Nanobody variants against an LpdD-like protein from Dehalobacter

The surface our nanobody covers is mostly helical, with acidic side chains along one stretch, basic ones along another, and a few hydrophobic residues among them. It belongs to the LpdD-like chaperone-like domain-containing protein from Dehalobacter, and our sequence may be just one domain of it.

Here is the target: MNIDIGQDKLALSYDISIIGHDIVIIVTGGKQHIGSIAVGNCGTVTQYTVEGHRDDALAEPLAQEVSKLFNCICLVSAGFHQDNLAKEEIEIVLQNHRQGIRKVVAYLKENYAKRTDSKTN

And here is the starting nanobody: QVQLVESGGGMVQPGGSLRLSCAASGFTFDEYSMHWVRRAPGKGPEWVSTILPASGWPYYADSVKGRFTISRDNAKNTLYLQMNSLKPEDTALYYCAKENLDENDDEPGLSYWGQGTQVTVSS

Co-folded model of the target and the binder:
């Protein structure tokens, strides 16, 4: 499932996969890459940032929120890169990410139980 | 109906601290992001901080990072803002706000806000 938030160079894309009881989310924007990885486990988070990038502001909150809400493992890979962003533009990206978290959670609330709890005969 | 009641404001000297509280009712508090917004005299609203509903992950405006701490207690339906190292420019009416972003609502004025609590930082 793919969700897009924001416009042009400040846009973020969320690719959501449900794997058994667990969730993988790939967040990209601008030049696609992996800048940070976070694993949420029922609200506890372990994080790794590649190359010292500050993409942890994208990966960690999403991994923690989703893993706590659904009591699962949530892996988030995040990579946003855009050259020469002004401070105001970075804040817009973070605003877009807050909206993206809400949209991802809304999607999962509607679809997670269907994918993990389809055992009724 | 949504009700948000802020408290904990007051007068404090520069470098001082205050803790704001917001009592929430009329909605399922733990399902919504909550915000602090402030309005300085003669100015429009300024976003201060946001906190996610499940994790409690906080976001801050650059002007308050490192000085303010947002928190929530979902069992008590209460939002908090701990304000340290207060400056005269922090003087404002502080509002608690409920997230009201649906797909078709782009305007902050349609959010639910409390009455506000006054914070005054002066010597």
């Amino acid at each position: 499932m793919n969700i897009d938030i924001g416009q042009d160079k400040l846009a973020l894309s969320y690719d959501i996969s449900i794997i058994g009881h667990d969730i993988v989310i790939i967040v990209t924007g601008g030049k696609q890459h992996i800048g940070s990885i976070a694993v949420g486990n029922c609200g506890t988070v372990t994080q790794y940032t590649v190359e010292g990038h500050r993409d942890d502001a994208l990966a960690e909150p999403l991994a923690q929120e989703v893993s706590k809400l659904f009591n699962c493992i949530c892996l988030v890979s995040a990579g946003f890169h855009q050259d020469n962003l002004a401070k105001e533009e970075i804040e817009i990206v973070l605003q877009n990410h807050r909206q993206g978290i809400r949209k991802v959670v809304a999607y999962l609330k509607e679809n997670y139980a269907k994918r993990t709890d389809s055992k009724t005969n | 109906q949504v009700q948000l009641v802020e408290s904990g404001g007051g007068m404090v000297q520069p470098g001082g601290s205050l803790r704001l509280s917001c009592a929430a009712s009329g909605f399922t508090f733990d399902e919504y992001s909550m915000h602090w917004v402030r309005r300085a005299p003669g100015k429009g609203p300024e976003w201060v901080s946001t906190i996610l509903p499940a994790s409690g992950w906080p976001y801050y405006a650059d002007s308050v990072k490192g000085r303010f701490t947002i928190s929530r207690d979902n069992a008590k339906n209460t939002l908090y803002l701990q304000m340290n190292s207060l400056k005269p420019e922090d003087t404002a009416l502080y509002y608690c706000a409920k997230e009201n972003l649906d797909e078709n609502d782009d305007e902050p004025g349609l959010s639910y806000w409390g009455q506000g609590t006054q914070v005054t930082v002066s010597s």

We number residues sequentially along each chain, without an antibody numbering scheme. All the interfaces are computer models, and the effects on binding are predicted from them rather than measured. Each trial mutates the binder and is compared with the best design so far, which we call the template.

We begin in CDR2, with S55H and W57R. The serine lies against target Q64 and hydrogen-bonds to E65, while the tryptophan rests on target E60 and P61. Predicted binding after these mutations is greatly reduced, and the variant has no reliable pose. Histidine may crowd the serine's site, or arginine may replace the aromatic ring poorly; we cannot separate the two.

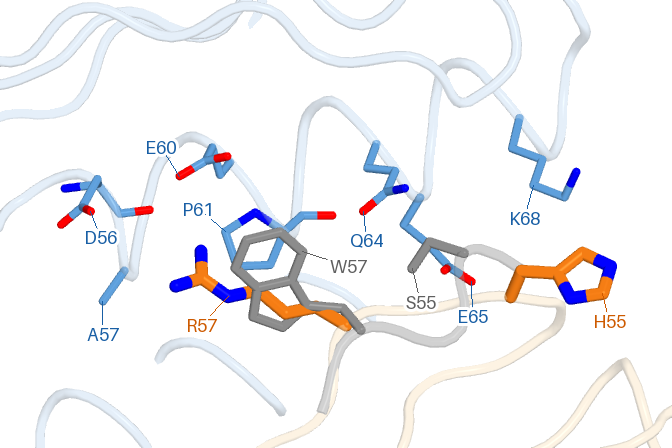
S55H and W57R are overlaid on the template's pose near target E60, P61, Q64 and E65, with old side chains gray, new ones orange and target residues blue. Here and below, any dashes link polar atoms that lie close in one sampled model; the text goes by what most predictions agree on, which may be fewer bonds.

The second trial pairs E31D in CDR1 with L101F in CDR3. The glutamate only grazes target K109, and the leucine leans on target R102. With both mutations, the modelled complex seems more tightly bound, and this becomes the template. Binder D31 forms a salt bridge with target K109, and F101 covers target A106 as well as R102. A better-placed charge, a broader packing surface, or both could be responsible.

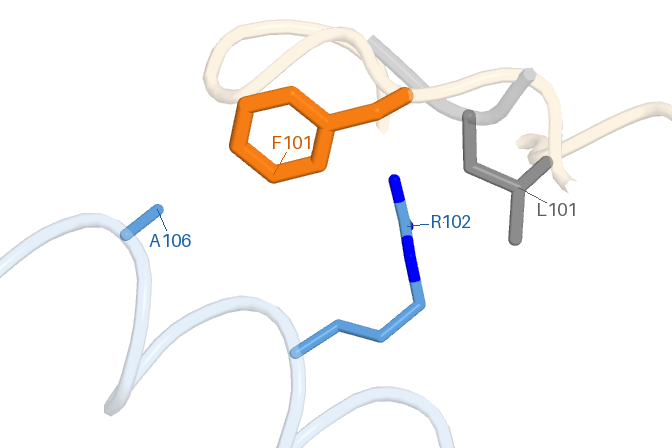
L101F is shown beside target R102 and A106, with the old binder overlaid on the new pose.

Next come L52F and E99D. Binder L52 nestles against target E65 and I101, and binder E99 lies along target R102 in a salt bridge. The predicted verdict is strongly destabilizing for binding, and no dependable pose emerges. Perhaps the ring is too bulky, or the shorter acid is less well placed.

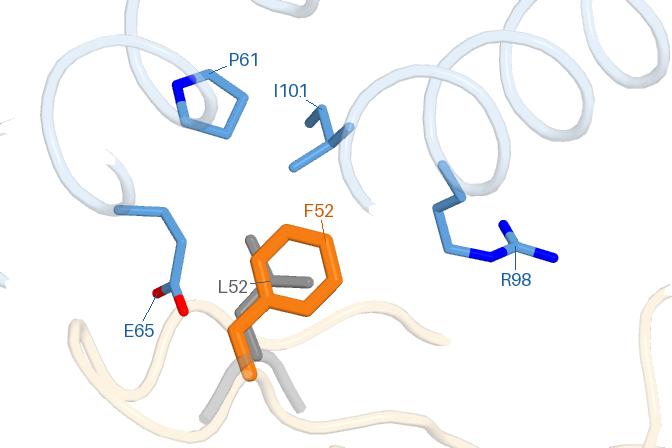
L52F is shown among target P61, E65, R98 and I101.

The fourth trial makes Y59S and P108L. The tyrosine, in CDR2, sits against target R98, while the CDR3 proline has no consistent partner. This variant shows much poorer predicted binding and cannot be placed with confidence. Losing an aromatic face beside the arginine is a plausible cause, though the proline mutation may contribute.

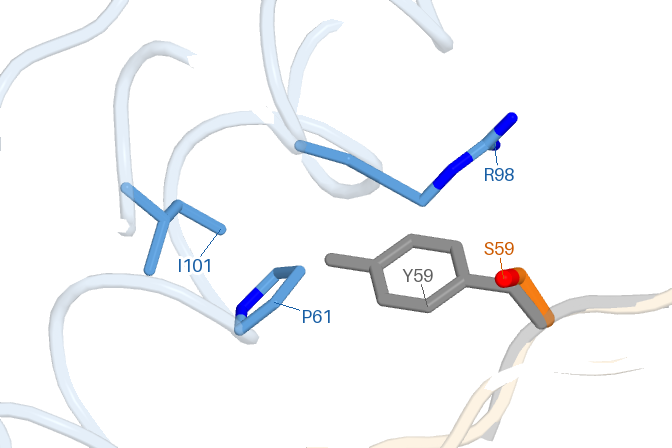
Y59S is overlaid on the template's pose near target P61, R98 and I101.

Now take L52R with E107K. The leucine touches target E65 and I101, and the CDR3 glutamate makes no lasting contact. Binding after this pair is expected to fall sharply, and the pose is uncertain. Arginine could in principle pair with target E65, but a long, charged side chain probably suits the space beside I101 badly. The charge reversal in CDR3 could also hurt.

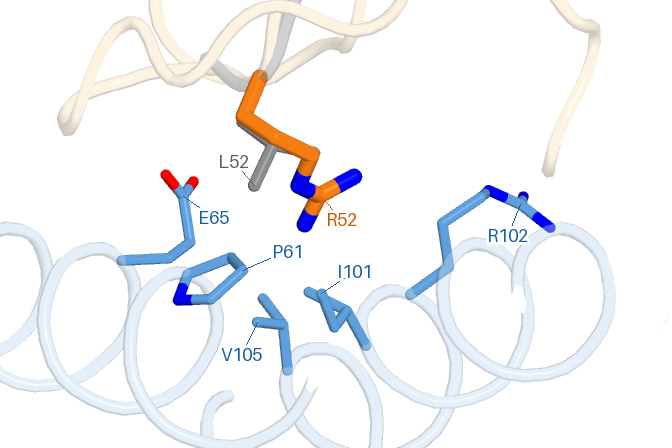
L52R is overlaid on the template's pose near target E65, I101 and R102.

The sixth trial is D105S alone, at a CDR3 aspartate that just brushes target Q99. With serine here, the computed complex seems more tightly bound, so we carry it forward. Binder S105 makes hydrogen bonds involving backbone with target Q99 and K103. Binder F101 also gains target Q99, and binder D106 reaches target I5. The smaller, neutral residue apparently lets the loop settle closer.

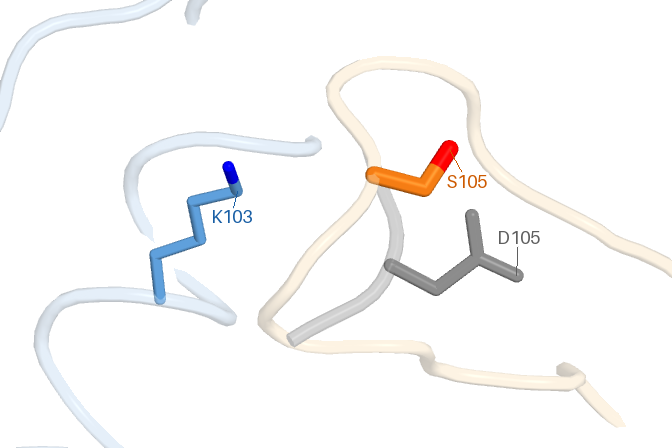
D105S is shown beside target K103.

In the same loop we try E103D. This glutamate sits near target E110, another negative charge. The mutation is predicted to be strongly destabilizing for binding. The aspartate has no regular partner, and the pose shifts. Binder T50 gains target R98, but F101 leaves target A106, and the backbone hydrogen bonds from binder D31 to target R102 and from binder S105 to target Q99 disappear. The longer side chain may help maintain the loop's shape despite the nearby like charge.

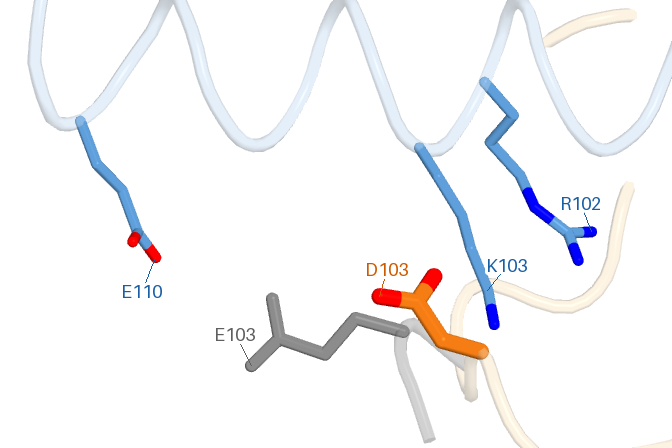
E103D is shown with target R102, K103 and E110.

The eighth trial combines L110M and S111D, toward the end of CDR3, where neither original residue holds a contact with the target. The variant shows better predicted binding and becomes the template. Neither new residue holds one either, so the contacts do not explain the gain.

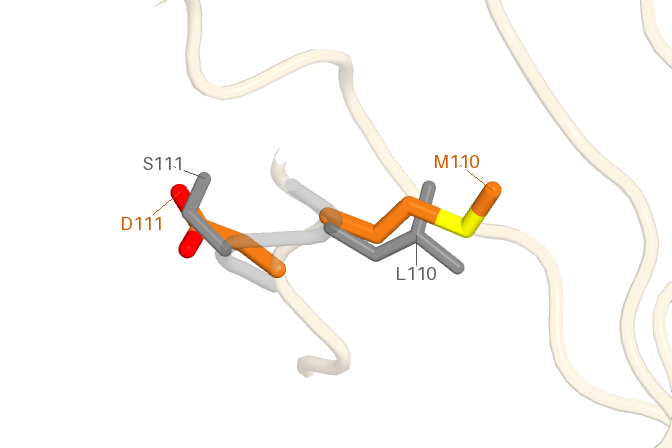
L110M and S111D are shown, with no target residue close enough to draw.

Then come F101Q and D106Y. The phenylalanine spans target Q99, R102, K103 and A106. The aspartate touches target I5, hydrogen-bonds to the backbone of G6 and forms a salt bridge with K103. Computed binding after these mutations is far weaker. The glutamine offers only a backbone hydrogen bond with target R102, and the tyrosine finds no stable partner. Binder T50 and D62 pick up contacts, but D31 and P53 lose theirs with target R102, as does W47 with target R98. Giving up ring packing and a charge pair together probably unseats CDR3.

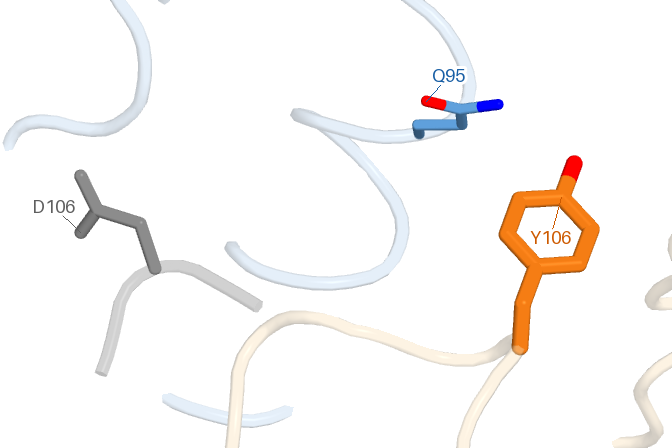
D106Y is shown with target Q95, with the old binder overlaid on the new pose.

The tenth trial returns to CDR2 for L52T and G56Y. The leucine rests on target E65 and I101, and the glycine skims that same E65. With these mutations, the modelled complex seems far more loosely bound, with no trustworthy pose. Threonine may underfill the leucine's place, and tyrosine may strain the turn. Every replacement of binder L52 has fared badly, though always alongside another mutation.

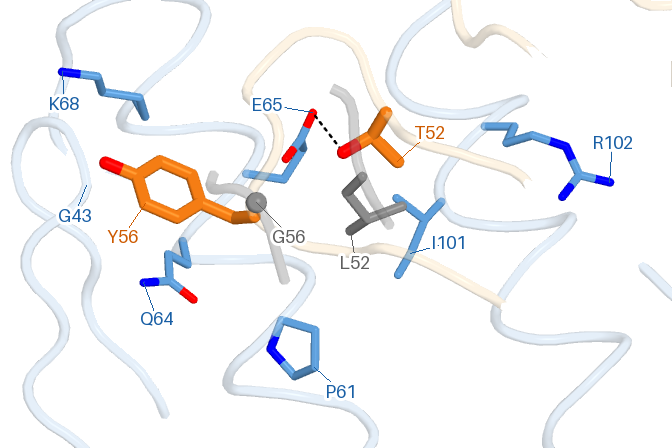
L52T and G56Y are shown near target Q64, E65, K68 and I101.

Next is P108I by itself. In the current template, this proline lightly touches target Q95 and Q99. The predicted verdict is stabilizing for binding, and isoleucine joins the template. It brushes the same residues and target R98 too. A little extra nonpolar surface or a freer backbone may help, but such faint contacts explain little.

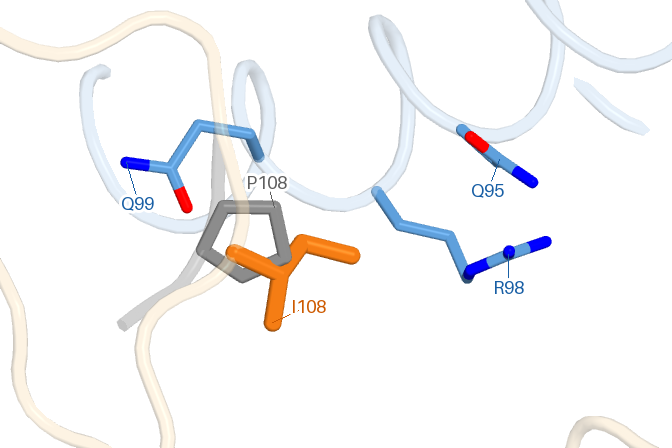
P108I is shown beside target Q95, R98 and Q99.

The twelfth trial makes A54G and I108P. The alanine fits against target K68 and L69 and has a backbone hydrogen bond with E65; the isoleucine has the light contacts just described. The variant shows much poorer predicted binding, and its placement is unresolved. Earlier templates held a pose with this proline, which points to A54G. Glycine likely removes a useful methyl group and loosens CDR2.

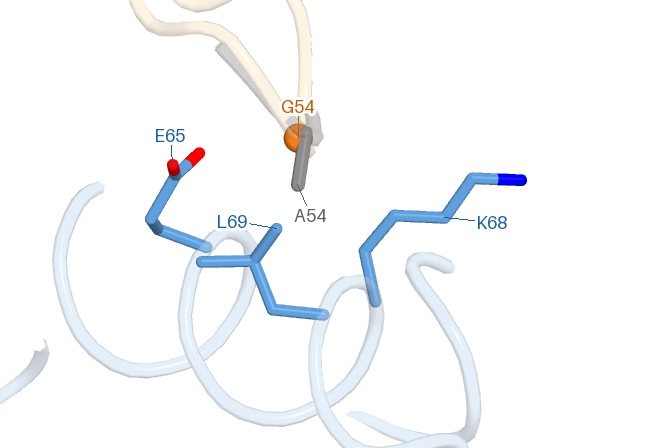
A54G is shown with target E65, K68 and L69.

In CDR1 we now try D31N and S33D. Binder D31 has a salt bridge with target K109 and a backbone hydrogen bond with target R102, to which binder S33 also hydrogen-bonds. Predicted binding after the pair drops steeply. The asparagine makes only a hydrogen bond to target K109, while the new aspartate lies against target R102 in a salt bridge. Binder L52, F101 and D106 lose their packing with target I101, Q99 and I5, respectively. Moving the charge seems to disturb the wider fit by more than the new bridge repays.

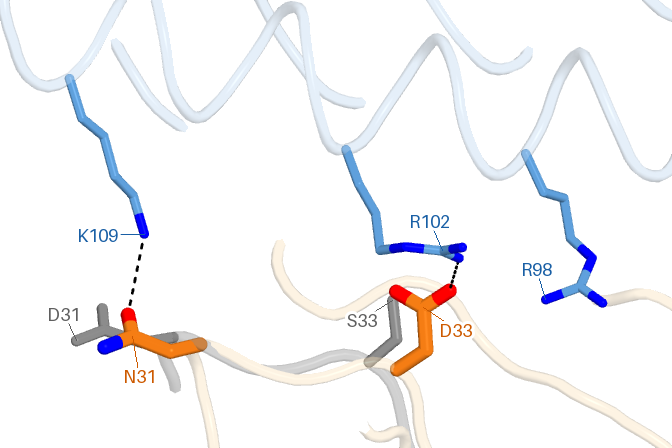
D31N and S33D are shown with target R98, R102 and K109.

The fourteenth trial is S55R, at the serine that touches target Q64 and hydrogen-bonds to E65. With arginine, the computed complex seems much more loosely bound, and no convincing pose is found. This single mutation, like the earlier variant carrying histidine, suggests that a small hydrogen-bonding residue fits here better than a large one, even one with a complementary charge.

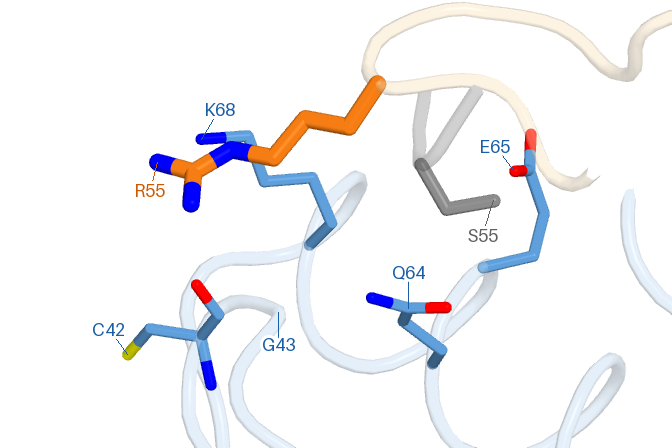
S55R is overlaid on the template's pose near target Q64, E65 and K68.

Now consider E99D with D106N. Binder E99 pairs with target R102, and binder D106 engages target I5, G6 and K103. The combination is predicted to be strongly destabilizing for binding. Binder D99 keeps its packing and salt bridge, but N106 has only a hydrogen bond to target K103. Binder D62 gains packing with target K87, while binder D31, P53 and F101 lose contacts on the helix carrying target Q99 and R102. The lost charge looks the likelier cause, although E99D is never tested alone.

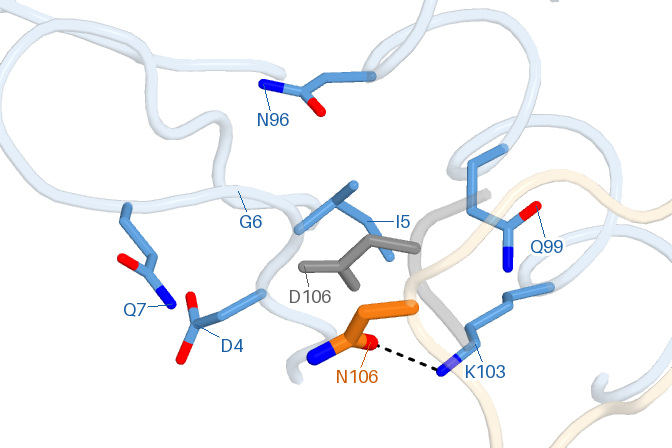
D106N is shown near target I5, G6, Q99 and K103.

The sixteenth trial makes I108T, where the isoleucine grazes target Q95, R98 and Q99. This variant shows poorer predicted binding, so the template stays. Threonine does gain a hydrogen bond to target Q99, but that bond may do little more than replace one to water. Isoleucine's lead over both threonine and proline suggests a preference for more nonpolar surface.

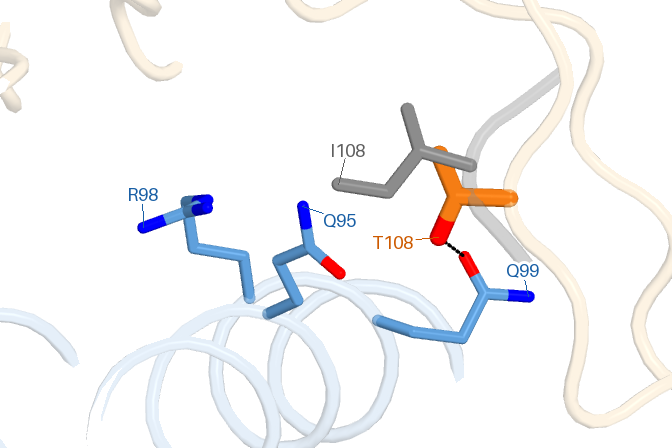
I108T is shown beside target Q95, R98 and Q99.

The best design of the series carries E31D, L101F, D105S, P108I, L110M and S111D. Its predicted binding is far better than the starting nanobody's, and its interface is modelled with confidence.

Here is its sequence: QVQLVESGGGMVQPGGSLRLSCAASGFTFDDYSMHWVRRAPGKGPEWVSTILPASGWPYYADSVKGRFTISRDNAKNTLYLQMNSLKPEDTALYYCAKENFDENSDEIGMDYWGQGTQVTVSS

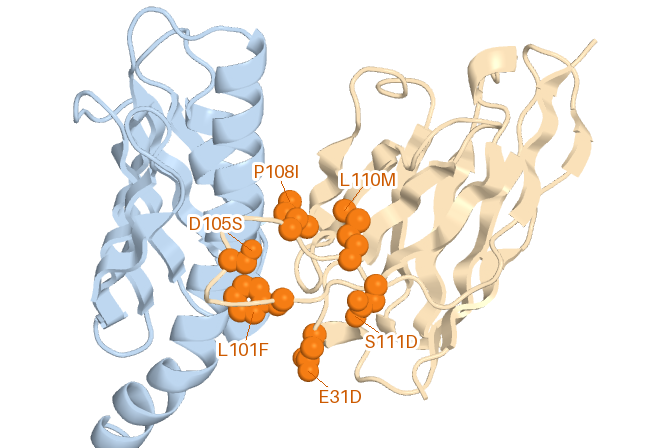
The whole final complex shows the target in pale blue and the binder in pale orange, with side chains that differ from the start as orange spheres.

So what does this target want? Around target E65, the predictions favor a closely fitted CDR2, with a medium hydrophobic side chain at L52, a methyl group at A54 and a small hydroxyl-bearing residue at S55. On either side, the binder's aromatic W57 covers target E60, P61 and Q64, while its Y59 and framework W47 rest on target R98.

Along the basic helix, they favor acids at binder D31, E99 and D106, facing target K109, R102 and K103, respectively. Among these belong the binder's aromatic F101 and small, neutral S105, with glutamate kept at 103 and isoleucine at 108. Several of these preferences rest on paired mutations, including binder M110 and D111, which have no lasting target contact.

The predictions argue against crowding CDR2, stripping away aromatic packing, and moving or neutralizing the paired acids. They also counsel against trusting a substitution because it looks conservative or adds a bond, since what they favor is the fit of the loops as a whole.